# Substitutions in a minibinder against a bacterial deaminase-reductase domain protein

Target sequence: MSTVASLVVGRDGSTSKGNSSNGVSSDADRTAFLMRRRKVDCILIGGNTARHEPYKQTPVPLVILSRSHINPVAGNDMSHLWNVSPAQALIKAKEQFGEKILVEAGTSIIIELIDQGLIDQLDLSVTSVTGGDHRVDWQELLKKFAHHTLTTVDDTDFYCATN

Starting minibinder sequence (73 residues): RPLEDLDLEQFIRFMRAARRIADRWRERHGDDPDADADAKGLRRQFRRLTERFGVDVDFQELLDLFREFRRTR

Structure prediction before any mutation:
């Protein structure tokens, strides 16, 4: 039973390019993304992610963390808009939807949850993209976990980090 | 076995092969305004692919995955 965070970055740590994470992704990463979503009971994202990324349909319930009362993906019948902390959202989502939670939130929420010890596994994709925005030191993120595995497909490195 | 039992590399290879089949089918039929897609032939090709990877996934599930993949661009 686990809480998994999923994050894609370019080689220089860019988390977005062209105002979305799609700009730093790769074909292999986008395909892996589909697989991860099918292994969980619930997906958790932030409001900014919901507004800028394609969540109109998901294979499982979607929880959106936002202070706004407006659901940016109201057409998704499985979406839920919650105004709670990321940590409280994990508790509530596990109670309502099941123990397997996928966090596809932005880097600030992911880092907060990692620092609180609430992420059991980080699935980090590192693509060949450079020159984007909102950089994160992804190597330091990996160091927060005791164990790492690496699988490379095409030009994308897939790290699985656990303790 | 279900599609989610594939490891990451196997899943990526499966999805690439599936997309290649769909793309070739569209290429052959996209210039004929009266052509009906031969869905039987397409389903047969997907069945062969699922057998090669040892997975149980139906045609509609594959179409749903392609739709989701396009939205993540």
């Amino acid at each position: 039973m686990s809480t998994v965070a999923s994050l894609v970055v370019g080689r220089d740590g860019s988390t977005s390019k062209g105002n979305s994470s799609n700009g730093v992704s790769s074909d292999a990463d986008r395909t892996a993304f589909l697989m991860r979503r099918r292994k969980v009971d619930c997906i958790l994202i932030g409001g900014n992610t919901a507004r800028h990324e394609p969540y109109k349909q998901t294979p499982v319930p979607l929880v959106i963390l936002s202070r706004s009362h407006i659901n940016p993906v109201a057409g998704n019948d499985m979406s839920h808009l919650w105004n709670v902390s990321p940590a409280q959202a994990l508790i509530k989502a596990k109670e309502q939807f099941g123990e397997k939670i996928l966090v596809e939130a932005g880097t600030s929420i992911i880092i907060e949850l990692i620092d609180q010890g609430l992420i059991d596994q980080l699935d980090l994709s590192v693509t060949s993209v450079t020159g984007g925005d909102h950089r994160v030191d992804w190597q330091e993120l990996l160091k927060k976990f005791a164990h790492h595995t690496l699988t490379t497909v095409d030009d994308t490195d897939f790290y699985c980090a656990t303790n | 076995r279900p599609l989610e039992d594939l490891d990451l590399e196997q899943f990526i290879r499966f999805m690439r092969a599936a997309r290649r089949i769909a793309d070739r089918w569209r290429e052959r039929h996209g210039d004929d305004p009266d052509a009906d897609a031969d869905a039987k032939g397409l389903r047969r090709q997907f069945r062969r692919l699922t057998e090669r990877f040892g997975v149980d996934v139906d045609f509609q599930e594959l179409l749903d995955l392609f739709r989701e993949f396009r939205r993540t661009r």

The target was a bifunctional deaminase-reductase C-terminal domain-containing protein from Actinomycetota. The site centred on the target's helical stretch from D27 to K39, flanked by strand residues V153 and F158 and by loops bearing Q57 and D154. The starting binder met this surface mainly through helices 1 and 3. All structures and outcomes here came from computational prediction, and real binding may differ.

## Trial 1: R67->L

R67->L left the modelled interface essentially unchanged. Neither arginine nor leucine at this helix 3 position made a steady contact with the target, which probably explained why removing the charge mattered so little. The starting design remained the running best.

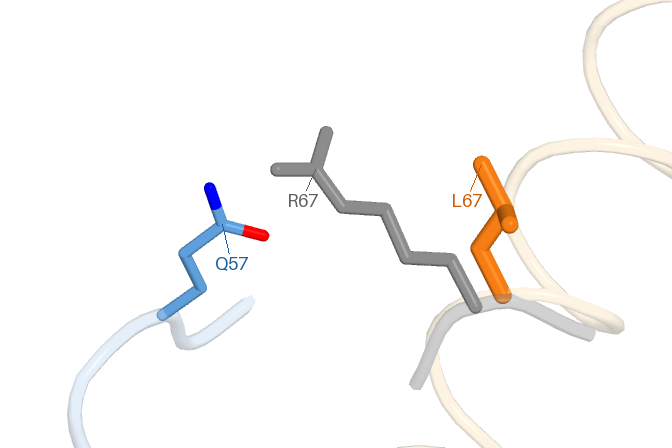
R67->L beside target Q57, with the old side chain in gray, the new one in orange and target residues in blue. Each close-up shows one of several predicted models, with close polar atoms joined by dashes; the text goes by what most predictions agree on, which may be fewer bonds.

## Trial 2: R19->E

R19->E was expected to reduce affinity. On helix 1, arginine had formed a salt bridge with target D27, whereas glutamate found no lasting partner and may have been repelled by that acid. Binder E9 also lost its packing against target V153, and binder F69 against target R30. Arginine was retained.

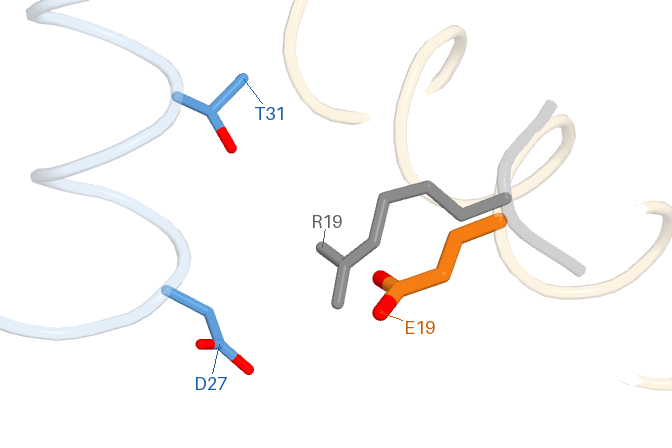
R19->E with target D27 and T31.

## Trial 3: R71->I

With R71->I, predicted affinity stayed about level. This helix 3 residue traded a hydrogen bond to target Q57 for packing against it, while the salt bridge to target R38 passed from binder E61 to E68. These exchanges apparently balanced out, and the running best stood.

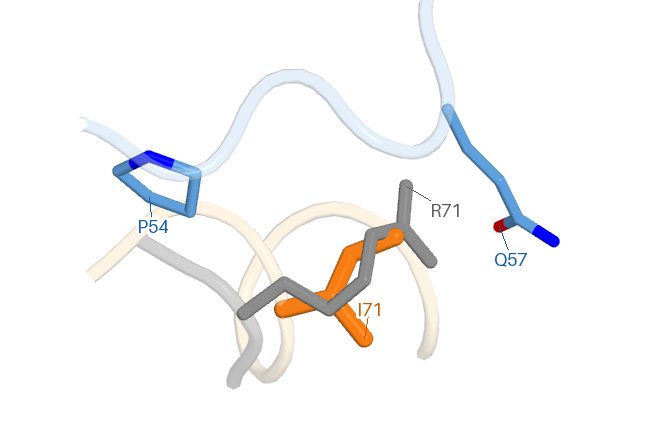
R71->I with target P54 and Q57.

## Trial 4: R16->A and T72->M

The modelled interface improved with R16->A and T72->M. On helix 1, alanine gave up the salt bridge to target D154. On helix 3, threonine had packed against target F33 and made a backbone hydrogen bond to target R30; methionine instead lay against target R30 and L34. Binder F69 lost its own backbone bond to R30 but gained packing on target D27, and binder E68 again replaced E61 opposite target R38.

The longer, nonpolar methionine may have covered the target helix better, although neither substitution was tested alone. Both were carried forward.

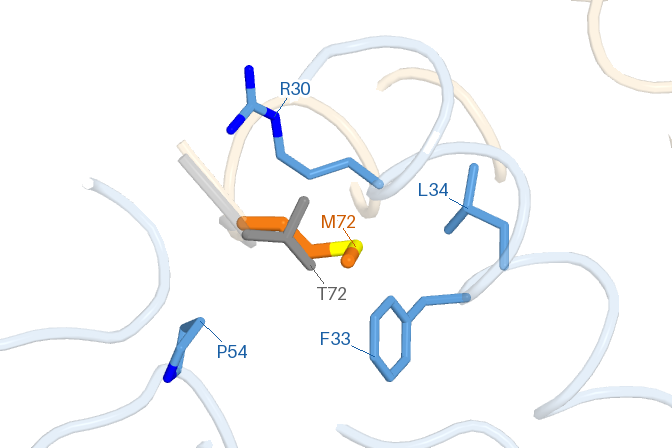
T72->M with target R30, F33, L34 and P54.

## Trial 5: F69->Y

F69->Y made no appreciable difference to predicted binding. The helix 3 phenylalanine had packed against target D27, R30 and L34. Tyrosine kept R30 and formed a hydrogen bond to D27 but lost L34, so a polar gain may have offset a hydrophobic loss. Phenylalanine stayed.

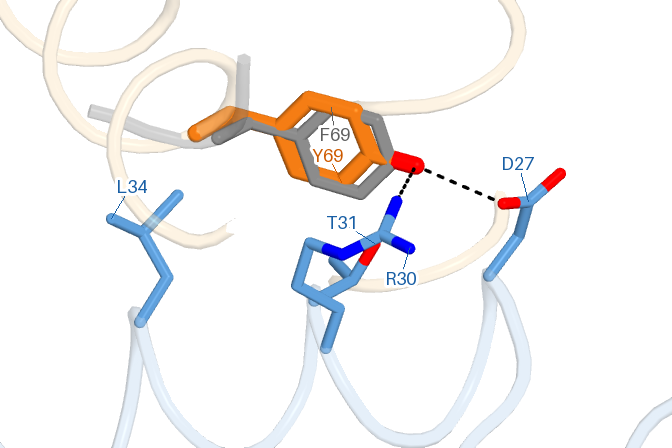
F69->Y with target D27, R30, T31 and L34.

## Trial 6: D7->T and R71->E

The design carrying D7->T and R71->E was expected to be a stronger binder. Loop position 7 only grazed target M35 with either side chain. At position 71, arginine's hydrogen bond and packing with target Q57 gave way to light contact with target P54 and Q57, and binder L65 gained packing on target L34.

The contacts did not clearly explain the gain. An acid might have suited the basic surroundings, including target K56, but the two effects could not be separated. This design became the running best.

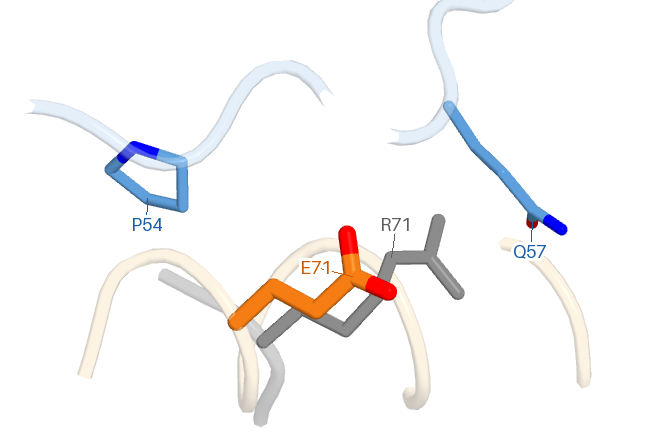
R71->E with target P54 and Q57.

## Trial 7: I12->Q and E68->L

I12->Q with E68->L caused the modelled interface to deteriorate sharply. The helix 1 isoleucine had nestled among target A28, T31, V153 and F158; glutamine bonded to the A28 backbone but no longer reached F158. On helix 3, leucine kept glutamate's packing against target L34 but could not form its salt bridges to target R37 and R38.

Binder E4 and E61 paired with R38 instead, while binder L8, E9 and L65 each lost packing. Placing an amide in a largely nonpolar patch and removing an acid from a basic one could both have been costly. Neither substitution was kept.

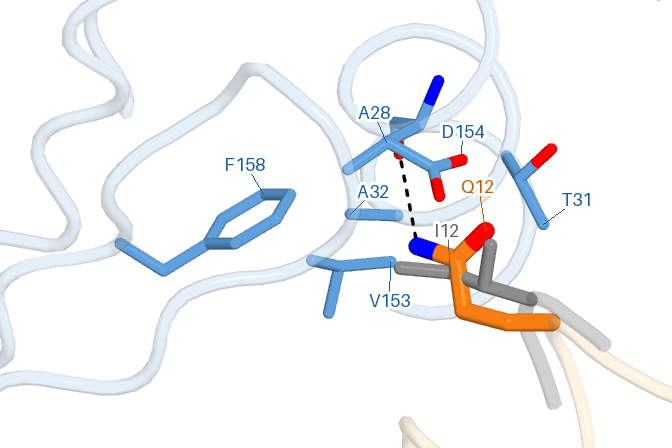
I12->Q with target A28, T31, A32, V153, D154 and F158.

## Trial 8: L3->M and E68->Q

Together, L3->M and E68->Q were expected to reduce affinity. Loop residue 3 stayed marginal, brushing target R38 as well as M35. Glutamine at position 68 lost both the salt bridges and the packing on target L34. Binder F11 also came away from L34, although binder R19 regained its bridge to target D27. The missing negative charge was the likelier cause, though it was not isolated, and the pair was dropped.

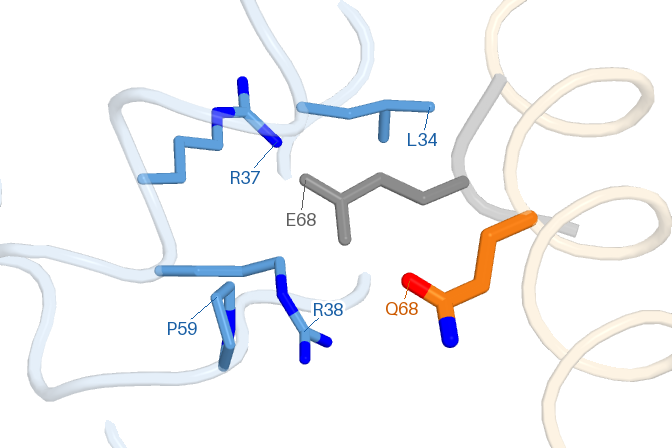
E68->Q with target L34, R37, R38 and P59.

## Trial 9: M15->L

M15->L yielded what was expected to be a weaker binder. Both side chains packed from helix 1 onto target T31, and binder R19 recovered its bridge to target D27, so the contacts offered no explanation. The shorter, branched leucine may have fitted less well. Methionine was retained.

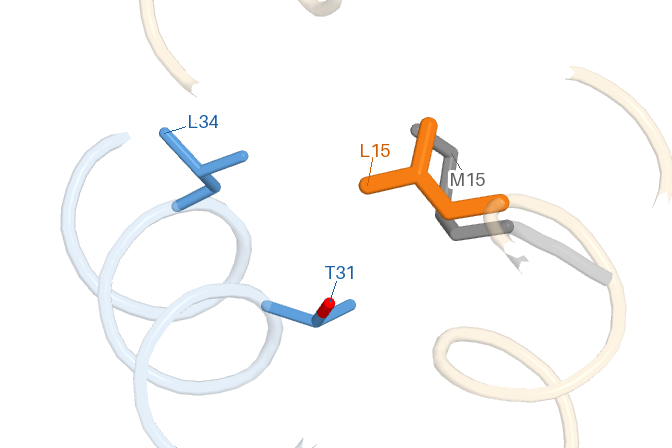
M15->L with target T31 and L34.

## Trial 10: E4->I

E4->I was expected to enhance affinity. In the binder's N-terminal loop, glutamate had packed against target K39 without forming a salt bridge. Isoleucine reached both K39 and target R38. Lysine and arginine have long hydrocarbon stems beneath their charged tips, and covering these probably accounted for the gain. The substitution joined the running best.

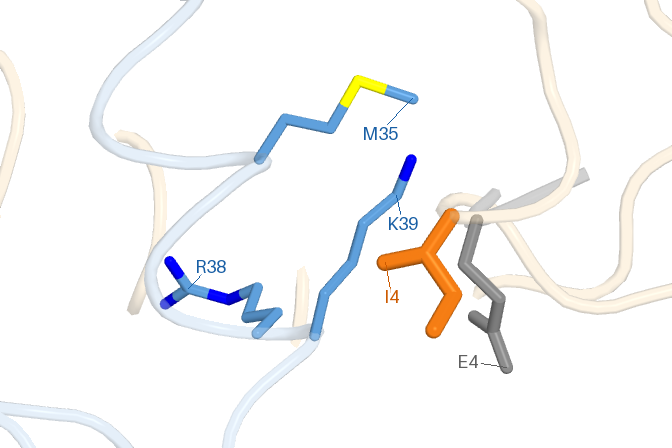
E4->I with target M35, R38 and K39.

## Trial 11: L6->M and F69->Y

The modelled interface deteriorated when L6->M was combined with F69->Y. Loop position 6 skimmed target M35 before and after. Tyrosine again formed a hydrogen bond to target D27, this time keeping both target R30 and L34. Binder R73 lost its salt bridge to D27, but also an unfavorable approach to R30.

Tyrosine may have displaced R73, yet it had been neutral alone in an earlier background, so methionine could also have contributed. Neither was adopted.

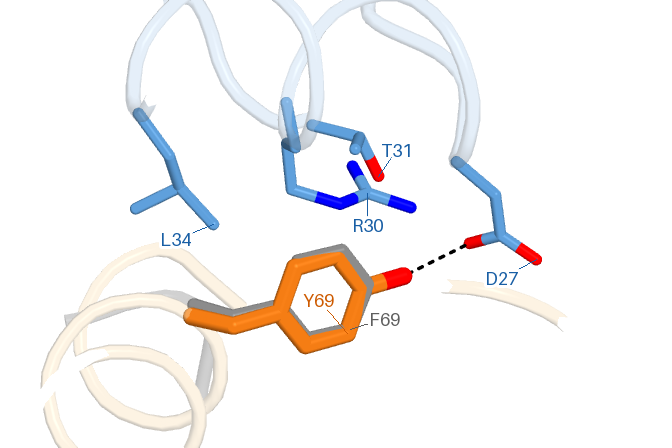
F69->Y with target D27, R30, T31 and L34.

## Trial 12: I4->Q and L6->M

Predicted affinity fell with I4->Q and L6->M. Like the original glutamate, glutamine packed on target K39 but not R38, while position 6 still had only slight contact with target M35. This fitted a preference for a nonpolar residue at position 4, although L6->M had now appeared in two weaker-scoring pairs. The running best was unchanged.

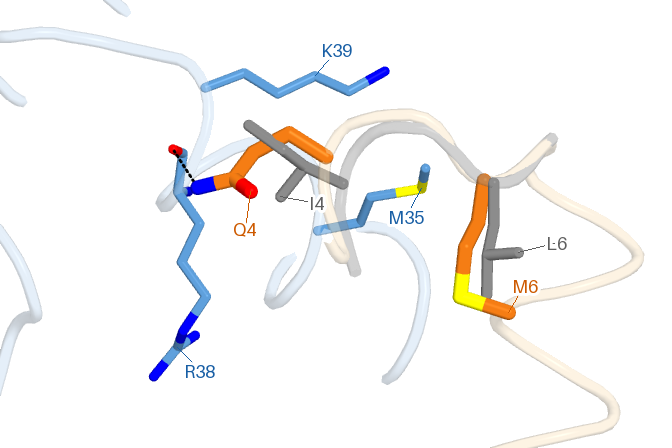
I4->Q and L6->M with target M35, R38 and K39.

## Trial 13: M15->F

M15->F had little effect on the modelled interface. The ring kept the contact with target T31 and extended to target L34, but binder F11 lost L34. Binder R19 swapped a hydrogen bond to T31 for the bridge to target D27. Packing seemed to have been redistributed with no net gain, and methionine remained.

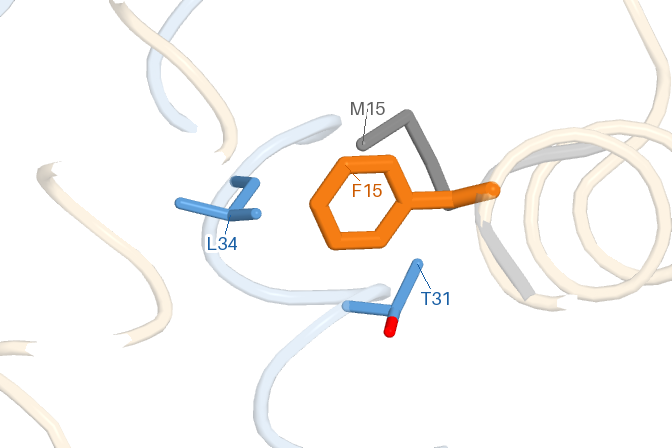
M15->F with target T31 and L34.

## Trial 14: L6->Y and I12->H

With L6->Y and I12->H, the design was expected to be a much weaker binder. Tyrosine, like leucine, scarcely met target M35. Histidine added packing on target D27 and a hydrogen bond to target D154, but lost target F158. Binder L8 gained contacts, whereas binder I4, F11 and M15 lost packing on target R38, L34 and T31, respectively.

As with glutamine, a polar residue at position 12 may have unsettled helix 1, though a second substitution again clouded the attribution. Both were discarded.

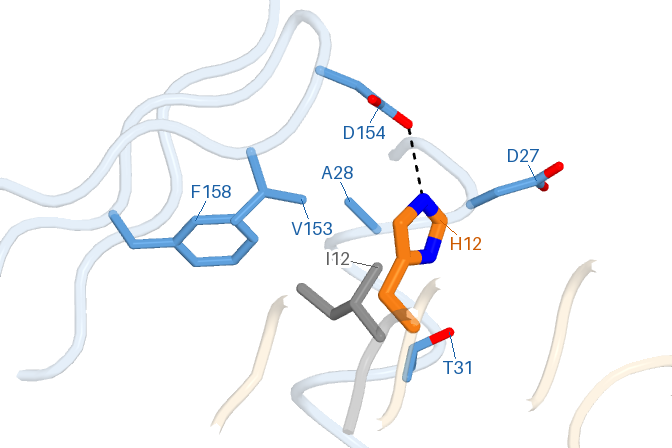
I12->H with target D27, A28, T31, V153, D154 and F158.

## Trial 15: I4->Q and P33->I

I4->Q paired with P33->I was expected to reduce affinity. Glutamine once more kept target K39 and lost R38. Binder loop position 33 had no stable target contact with either residue, though replacing proline could have altered the loop. The repeated decline pointed toward I4->Q, and the pair was not kept.

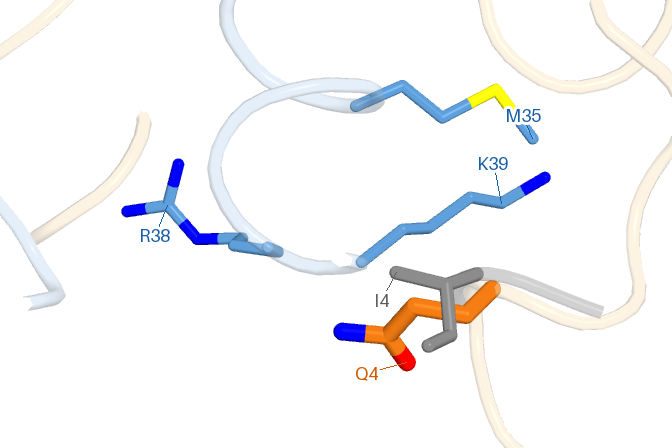
I4->Q with target M35, R38 and K39.

## Trial 16: L65->Y and R73->N

Predicted binding held roughly steady after L65->Y and R73->N. On helix 3, tyrosine packed against target L34 and R38, as leucine had. At the C terminus, asparagine gave up the salt bridge to target D27 but replaced a like-charge approach to target R30 with a hydrogen bond. Binder I4 lost target R38, and binder R67 lost a hydrogen bond it had acquired to target Q57. Gains and losses seemingly cancelled, leaving the running best in place.

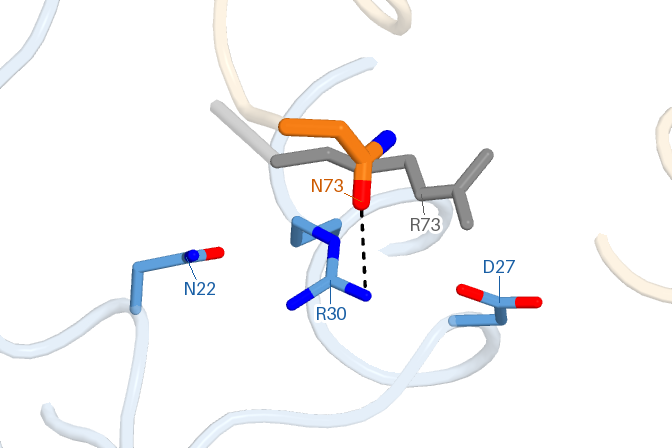
R73->N with target N22, D27 and R30.

## Final design and preferences of the site

The best design came from trial 10 and carried E4->I, D7->T, R16->A, R71->E and T72->M. Its interface was confidently modelled, and it was expected to be a much stronger binder than the starting design.

Final sequence: RPLIDLTLEQFIRFMAAARRIADRWRERHGDDPDADADAKGLRRQFRRLTERFGVDVDFQELLDLFREFREMR

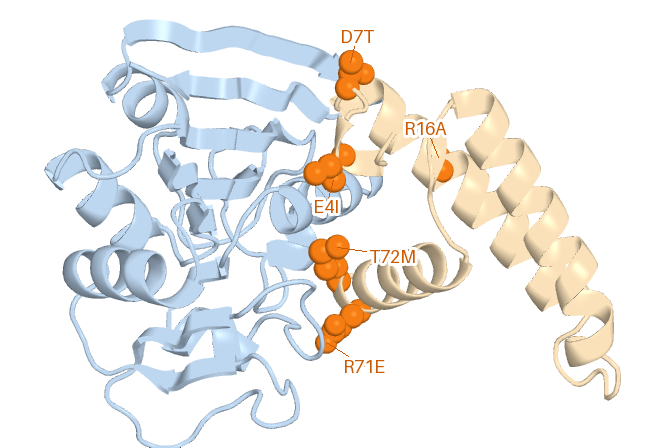
The final complex, with the target in pale blue, the binder in pale orange and side chains differing from the start as orange spheres.

The predictions favored nonpolar coverage of the target helix and neighboring strands. Binder L8 and I12 reached target F158, while binder F11, M15, L65, F69 and M72 covered the surface around target T31 and L34. Isoleucine suited position 4, against target R38 and K39. Position 15 accepted methionine or phenylalanine, and M72 and E71, beside target P54, each arrived in a favorable pair.

Around this core, the predictions favored an acid at binder position 68 facing target R38, and arginine at position 19 near target D27 and T31. The bridge to target D154 appeared dispensable. Substitutions to avoid were glutamate at binder position 19 and leucine at 15 and, on evidence from paired changes, polar residues at 12, glutamine at 4 and loss of the charge at 68.